# Fitting a nanobody to a Campylobacter type II secretion system protein

The binding site on this Campylobacter type II secretion system protein poses a problem of mixed chemistry. Acidic and basic side chains lie beside hydrophobic ones, so a binder must cover nonpolar surface while accommodating charges of both signs. All structures and binding effects described here are computed, and none is measured.

Target sequence: MNFNDILAGLGYTPNDALVDQAKRILSNADLDDAKISHILALNEKLKVFSGFVAMSNSEDVFKIKCESASKEDKDGFNDLVKEWASKYRFKVKKLDGKETYYVLGWE

Starting nanobody: QVQLVESGGGSVQAGGSLRLSCAASGSIDNIKAMGWYRQAPGKQRELVAAIAPLGITLYADFVKGRFTISRDNAKNTVYLQMNSLKPEDTAVYYCKAVEFTRGGRPTFIDYWGQGTQVTVSS

Predicted starting complex, target first:
């Protein structure tokens, strides 16, 4: 899977800077094609709860974020991320006070 | 602007079946997910089932294989087939659609139908 396809799957219009950022993120978390496919599938499921996967603006990681203020969406979002991370053995960190997870790697 | 019209609600005996429909119209190009929520009197609205892009489905635990969500993309319509209905399934069922656009900042907009009553008698 090439970086342009990964970026397009996350909703970006690819360019050289975004490709360079994606390269650093994949290397930093040691993400192979199977893990990337799971992340892309999660991004689609998250739409149910107004959630998405993006490249962080401040760290070379993928983040998983919920934009909904509603309790039912937040609960569904958090349950989905926890179940997904457990099922595919991703290492995630929830940011304190935010509906946001960083994808740190996998086990 | 997106409009959602539910149909298919009604009264049925326990063990019976109903099929709900939700037709979406208007500016629907950026609708990425659709689903069904329900609200019984005195309770919070809760997810029943949803369908995400690529046909990926999500179900609440209480569904336990009794309900099936599906989508007809040509008609922009989502269906909820409800089998083996129980009195505790009695609620107003709402269709929800989620619009998502990714420009500079991700933007989400929720659209809700008016709701359709489902009543399951013992």
């Amino acid at each position: 899977m090439n970086f342009n396809d990964i970026l397009a799957g996350l909703g970006y219009t690819p360019n050289d800077a975004l490709v360079d950022q994606a390269k650093r993120i994949l290397s930093n978390a040691d993400l192979d094609d199977a893990k990337i496919s799971h992340i892309l599938a999660l991004n689609e499921k998250l739409k149910v709860f107004s959630g998405f996967v993006a490249m962080s603006n401040s760290e070379d990681v993928f983040k998983i974020k919920c934009e909904s203020a509603s309790k039912e969406d937040k609960d569904g979002f958090n349950d989905l991320v926890k179940e997904w991370a457990s099922k595919y053995r991703f290492k995630v960190k929830k940011l304190d006070g935010k509906e946001t997870y960083y994808v740190l790697g996998w086990e | 602007q997106v409009q959602l019209v539910e149909s298919g609600g009604g009264s049925v005996q326990a063990g019976g079946s109903l099929r709900l429909s939700c037709a979406a119209s208007g500016s629907i190009d950026n609708i990425k997910a659709m689903g069904w929520y329900r609200q019984a009197p005195g309770k919070q609205r809760e997810l029943v089932a949803a369908i995400a892009p690529l046909g990926i489905t999500l179900y609440a635990d209480f569904v336990k294989g009794r309900f099936t969500i599906s989508r007809d993309n040509a008609k922009n319509t989502v269906y909820l087939q409800m089998n083996s209905l129980k009195p505790e399934d009695t609620a107003v069922y709402y269709c929800k659609a989620v619009e998502f656009t990714r420009g500079g900042r991700p933007t989400f907009i929720d659209y809700w139908g008016q709701g359709t009553q489902v009543t399951v008698s013992s």

Residues are numbered sequentially along each chain, without an antibody numbering scheme. Every substitution is in the nanobody, and each design builds on the current lead, initially the starting sequence.

## A50L and P106Y

Ala50 in CDR2 rests on target Val48, and Pro106 in CDR3 on target Phe52. Replacing both is predicted to hurt binding, so the lead stands. Leu50 additionally reaches target Lys45 and Tyr106 keeps the proline's partner, but binder Pro53 loses its contacts, suggesting that added bulk displaces CDR2.

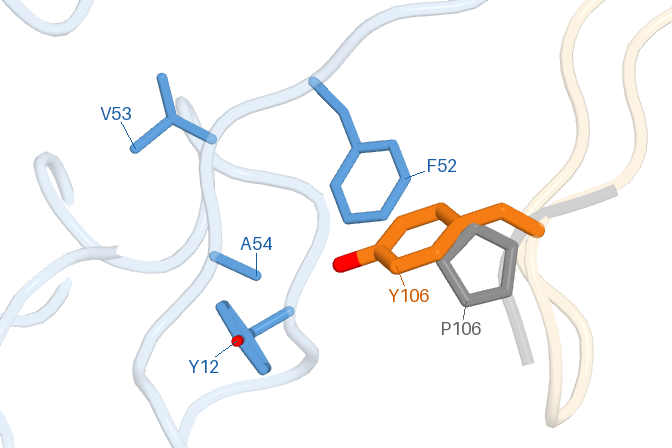
P106Y near target Tyr12 and Phe52, with the old side chain gray, the new one orange and target residues blue. Here and below, any dashes link polar atoms that lie close in one sampled model; only those that persist from model to model count as bonds in the text.

## P106L and F108R

Pro106 and Phe108 of CDR3 share target Phe52, and Phe108 also meets target Lys47, Ser50 and Glu67. The computed verdict is a severely impaired binder. No reliable bound structure emerges; losing the aromatic ring and bringing a positive charge near that lysine may both contribute.

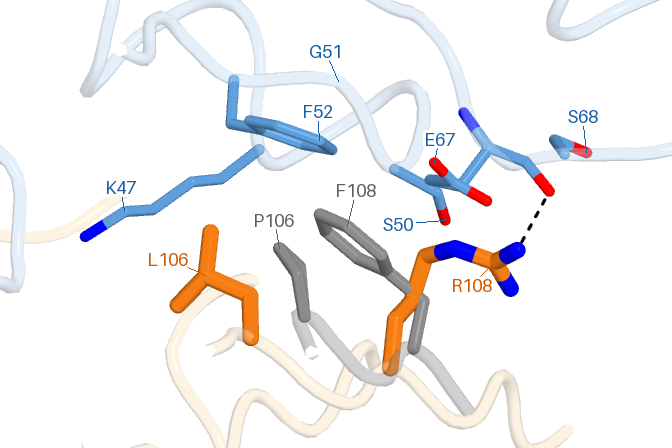
F108R and P106L beside target Lys47, Phe52 and Glu67.

## M34V and P53R

Met34 in CDR1 has no consistent target contact, while Pro53 in CDR2 lies against target Glu44 and Lys47. This design is predicted to bind better and becomes the current lead. Val34 makes no lasting contact and Arg53 only grazes the glutamate, but binder Ala52 and Leu54 now meet it, and framework Tyr37 hydrogen-bonds to the backbone of target Val48. Removing proline may let the loop settle, although neither substitution is isolated.

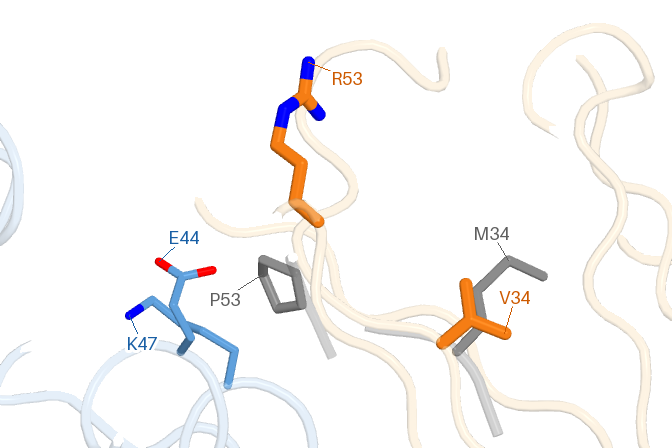
P53R and M34V, with target Glu44 and Lys47.

## G35P, A50D, L54V and I56T

Gly35 in CDR1 brushes target Val48, which Ala50 contacts. In CDR2, Leu54 meets target Glu44, and Ile56 spans target Ala41, Glu44 and Lys45. The combination is expected to be a major setback. Pro35 and Asp50 both press on the valine, Val54 keeps its partner, and Thr56 retains only the lysine. Burying a carboxylate against a hydrophobic side chain is one plausible cost.

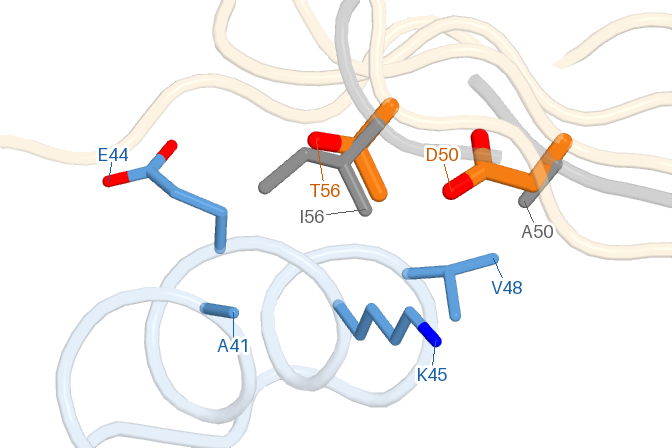
I56T and A50D beside target Ala41, Glu44, Lys45 and Val48.

## A33S and D110S

Ala33 in CDR1 contacts target Lys47 and Val48, while Asp110 in CDR3 sits near the like-charged target Asp73. These substitutions sharply decrease predicted affinity. Ser33 keeps both contacts and Ser110 skims target Ser50, but binder Tyr37 loses its hydrogen bonds. A hydroxyl at position 33 may suit its nonpolar surroundings poorly, outweighing any relief of repulsion.

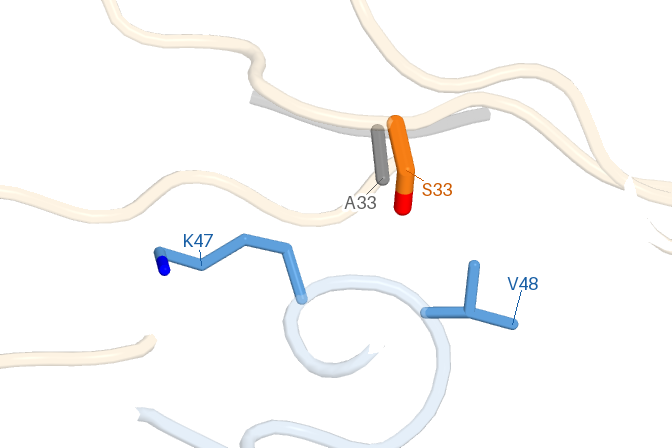
A33S beside target Lys47 and Val48.

## P106E and F108Y

Pro106 and Phe108 together cover target Phe52. Making both more polar hurts modelled binding. Glu106 leaves that ring and just reaches the like-charged target Glu67, while Tyr108 loses target Lys47 and Glu67. Poorer packing probably contributes.

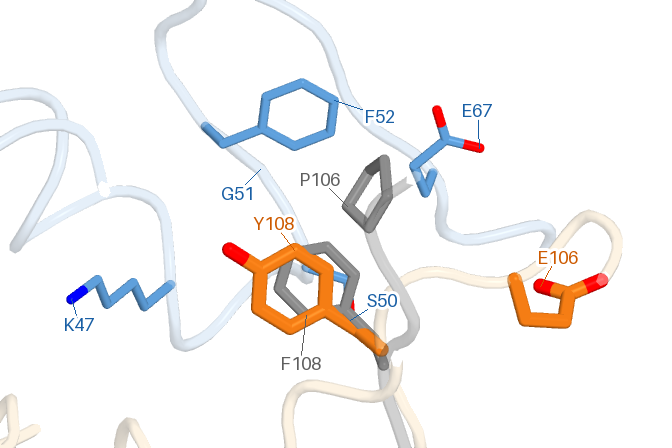
F108Y and P106E near target Lys47, Ser50, Phe52 and Glu67.

## A52E, L54F, V98Y and F108Y

Ala52 and Leu54 touch target Glu44. In CDR3, Val98 contacts target Lys47 and Val48, and Phe108 shares that lysine. The computed verdict is a greatly weakened binder, with no dependable bound arrangement. Glu52 would face another acid and Tyr98 could crowd the interface, but the causes cannot be separated.

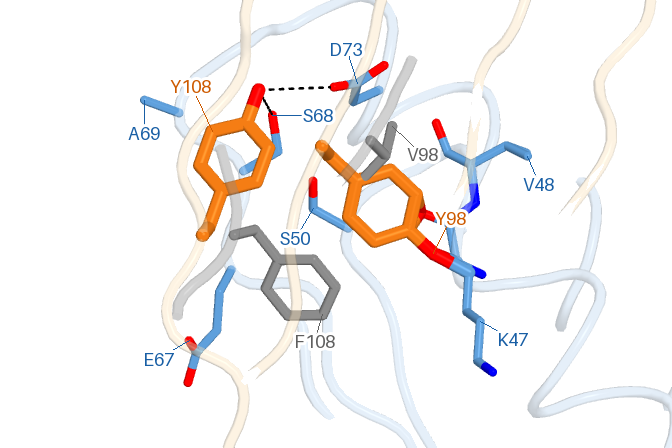
F108Y and V98Y near target Lys47, Val48, Glu67 and Asp73.

## V98I and F108Y

Val98 and Phe108 both lie against target Lys47. Relative to the current lead, this design is predicted to bind much worse. The model cannot place it with confidence, although only a methylene and a hydroxyl are added. Space may be tight at one or both positions.

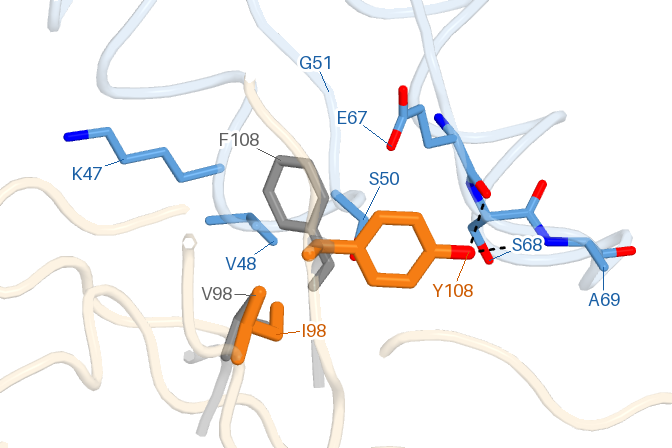
F108Y and V98I near target Lys47, Val48, Ser50 and Glu67.

## I56N and D110F

Ile56 covers target Ala41, Glu44 and Lys45, and Asp110 neighbors target Asp73. This pair is expected to be a large step backward. Asn56 loses the glutamate, Phe110 scarcely reaches target Ser50, and framework Arg45 loses its salt bridge to target Glu72. New hydrogen bonds elsewhere apparently fail to compensate for these losses and the more polar surface at position 56.

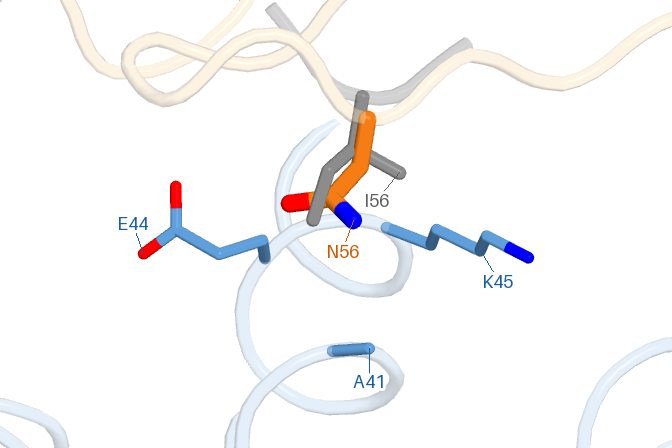
I56N beside target Ala41, Glu44 and Lys45.

## K32R and R53N

Lys32 in CDR1 lies along target Lys47, and Arg53 lightly touches target Glu44. The substitutions increase predicted affinity and are carried forward in a new lead. Arg32 and Asn53 keep the same partners, while binder Tyr37 loses its hydrogen bonds, so the contacts do not explain the gain.

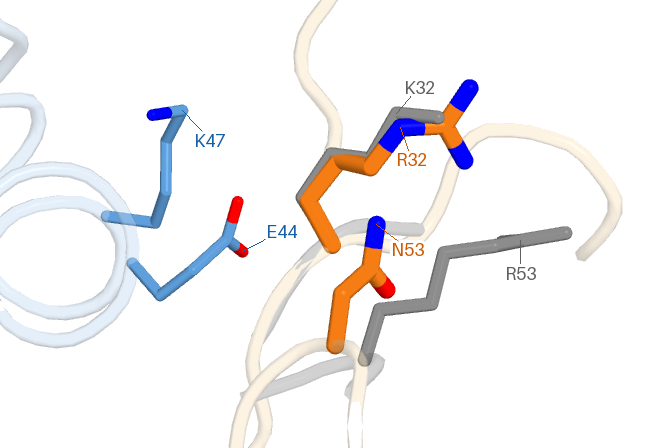
K32R and R53N beside target Glu44 and Lys47.

## L58I and V98N

In the current lead, Leu58 of CDR2 contacts target Phe49 and Leu80, and Val98 contacts target Val48. Replacing them is predicted to hurt binding badly. Ile58 shifts to target Lys45 and Val48, Asn98 meets target Lys47 and Val48, and binder Lys96 loses its hydrogen bond to that valine's backbone. Leaving one hydrophobic patch and putting an amide on another could both be costly.

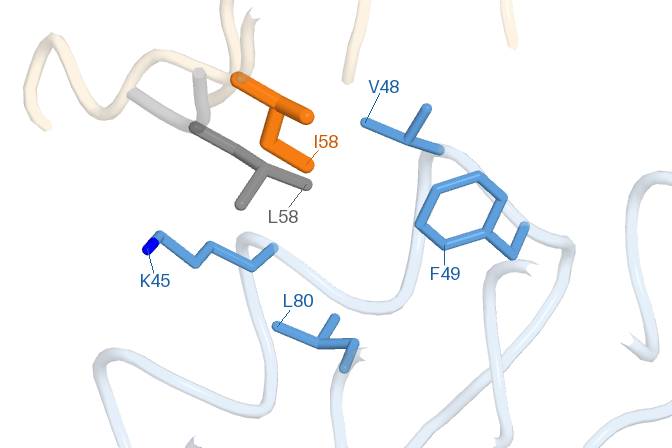
L58I among target Lys45, Val48, Phe49 and Leu80.

## A50L, A52H, I56Y and L58F

In CDR2, Ala50 meets target Val48, Ala52 and Ile56 share target Glu44, and Leu58 covers target Phe49 and Leu80. The computed verdict is a heavily impaired binder. No credible complex results, perhaps because enlarging all four side chains overfills the interface.

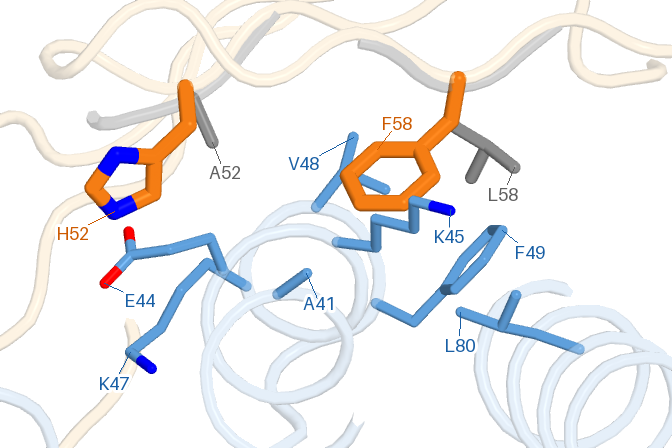
L58F and A52H, overlaid on the earlier design's pose, near target Glu44, Val48, Phe49 and Leu80.

## N53G and I109T

Asn53 grazes target Glu44, while Ile109 in CDR3 has no stable target contact. This design is expected to bind about as well as the current lead, which is retained. Gly53 hydrogen-bonds to the glutamate through its backbone and Thr109 remains uninvolved, suggesting that neither old side chain contributes much.

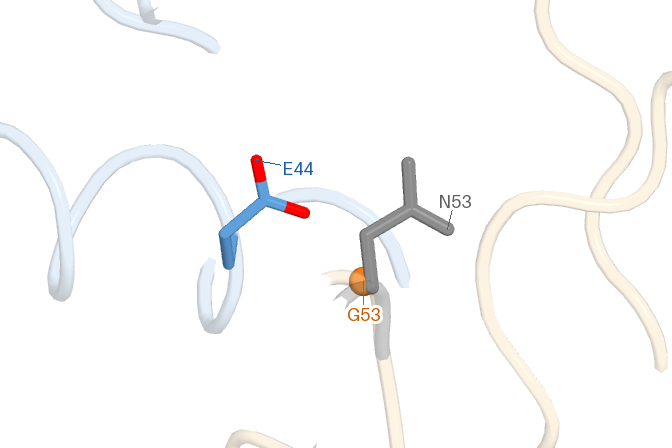
N53G beside target Glu44.

## K96D and V98F

Lys96 in CDR3 forms a salt bridge with target Asp73 and hydrogen-bonds to the backbone of target Val48, which Val98 also touches. The pair is predicted to be a severe setback. The binding mode becomes uncertain; charge reversal would turn attraction into repulsion, and phenylalanine may not fit.

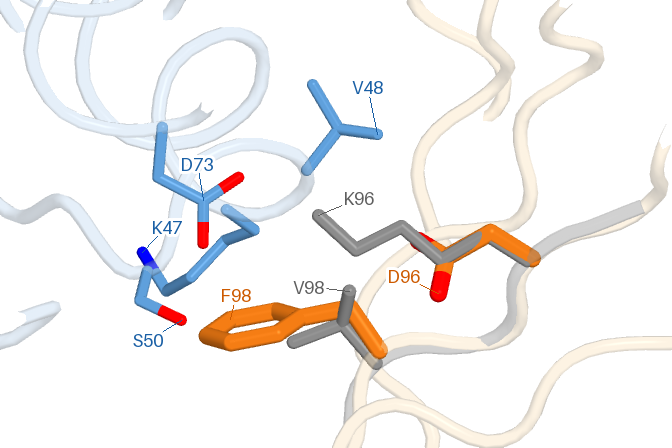
V98F and K96D, overlaid on the earlier design's pose, near target Val48 and Asp73.

## G35N and A52T

Gly35 lightly touches target Val48, and Ala52 rests on target Glu44. These substitutions decrease predicted affinity. Asn35 gains a hydrogen bond to the valine's backbone, but Thr52 makes only glancing contacts and binder Leu58 leaves target Leu80. The larger residues may push CDR2 out of position.

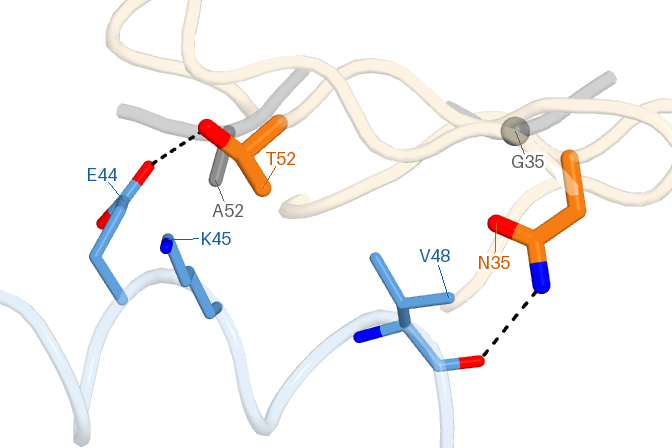
A52T and G35N near target Glu44, Lys45 and Val48.

## D29S, N53R, L54Y and P106A

Asp29 in CDR1 and Leu54 have no persistent target contact in the current lead, Asn53 brushes target Glu44, and Pro106 contacts target Phe52. Together the substitutions are predicted to help binding, and all are kept. Arg53 now forms a salt bridge with the glutamate and a hydrogen bond to the backbone of target Gly9. Tyr54 leans on the same glutamate, Ala106 preserves the proline's contact, and Ser29 makes none. Arginine's earlier contact here was marginal, so its value probably depends on its neighbors.

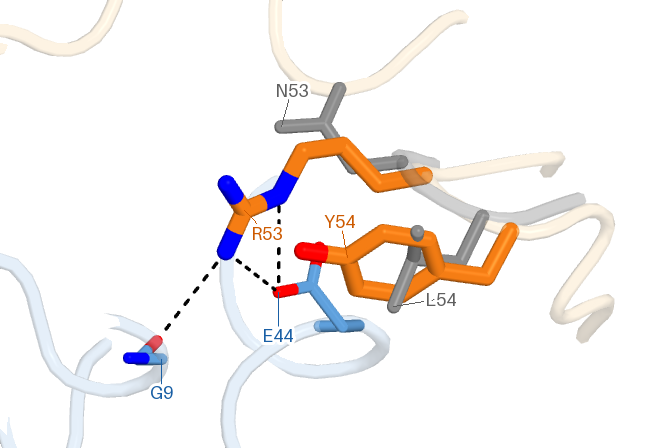
N53R and L54Y beside target Gly9 and Glu44.

## The final design

This last design is the best overall, with a confidently modelled interface and far better predicted binding than the start. Its net substitutions are D29S, K32R, M34V, P53R, L54Y and P106A.

Final nanobody: QVQLVESGGGSVQAGGSLRLSCAASGSISNIRAVGWYRQAPGKQRELVAAIARYGITLYADFVKGRFTISRDNAKNTVYLQMNSLKPEDTAVYYCKAVEFTRGGRATFIDYWGQGTQVTVSS

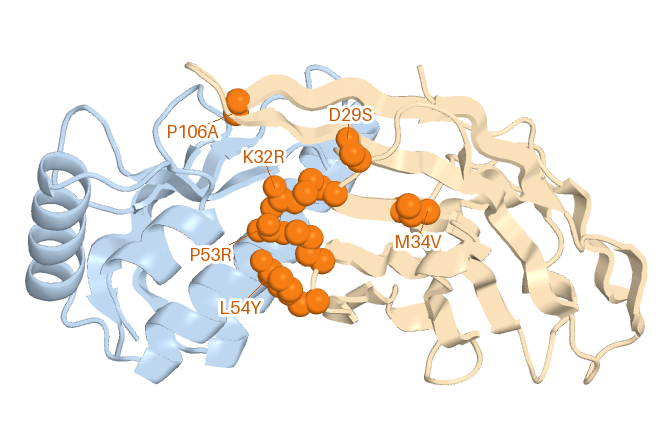
The final complex, with the target pale blue, the binder pale orange and side chains that differ from the start as orange spheres.

## What the target asks of a binder

Because substitutions always come in groups, individual preferences remain inferences. The predictions favor compact, nonpolar residues over target Lys47 and Val48, supplied by binder Ala33, Ala50 and Val98, with Gly35 and Ala52 kept small nearby. Binder Ile56 provides aliphatic cover for target Ala41 and Lys45, as Leu58 does for target Phe49 and Leu80. Target Phe52 is best met by binder Phe108 and a small residue at position 106.

Around this core, the predictions favor positive partners for the target's acids: Arg32 and Arg53 for target Glu44, with binder Tyr54 alongside; Arg45 for target Glu72; and Lys96 for target Asp73. They disfavor bulk or polarity in the core, acids facing acids, and tyrosine or arginine at position 108. Even Asp110 is best left in place despite its like-charged neighbor, since both designs that replace it are predicted to bind far worse.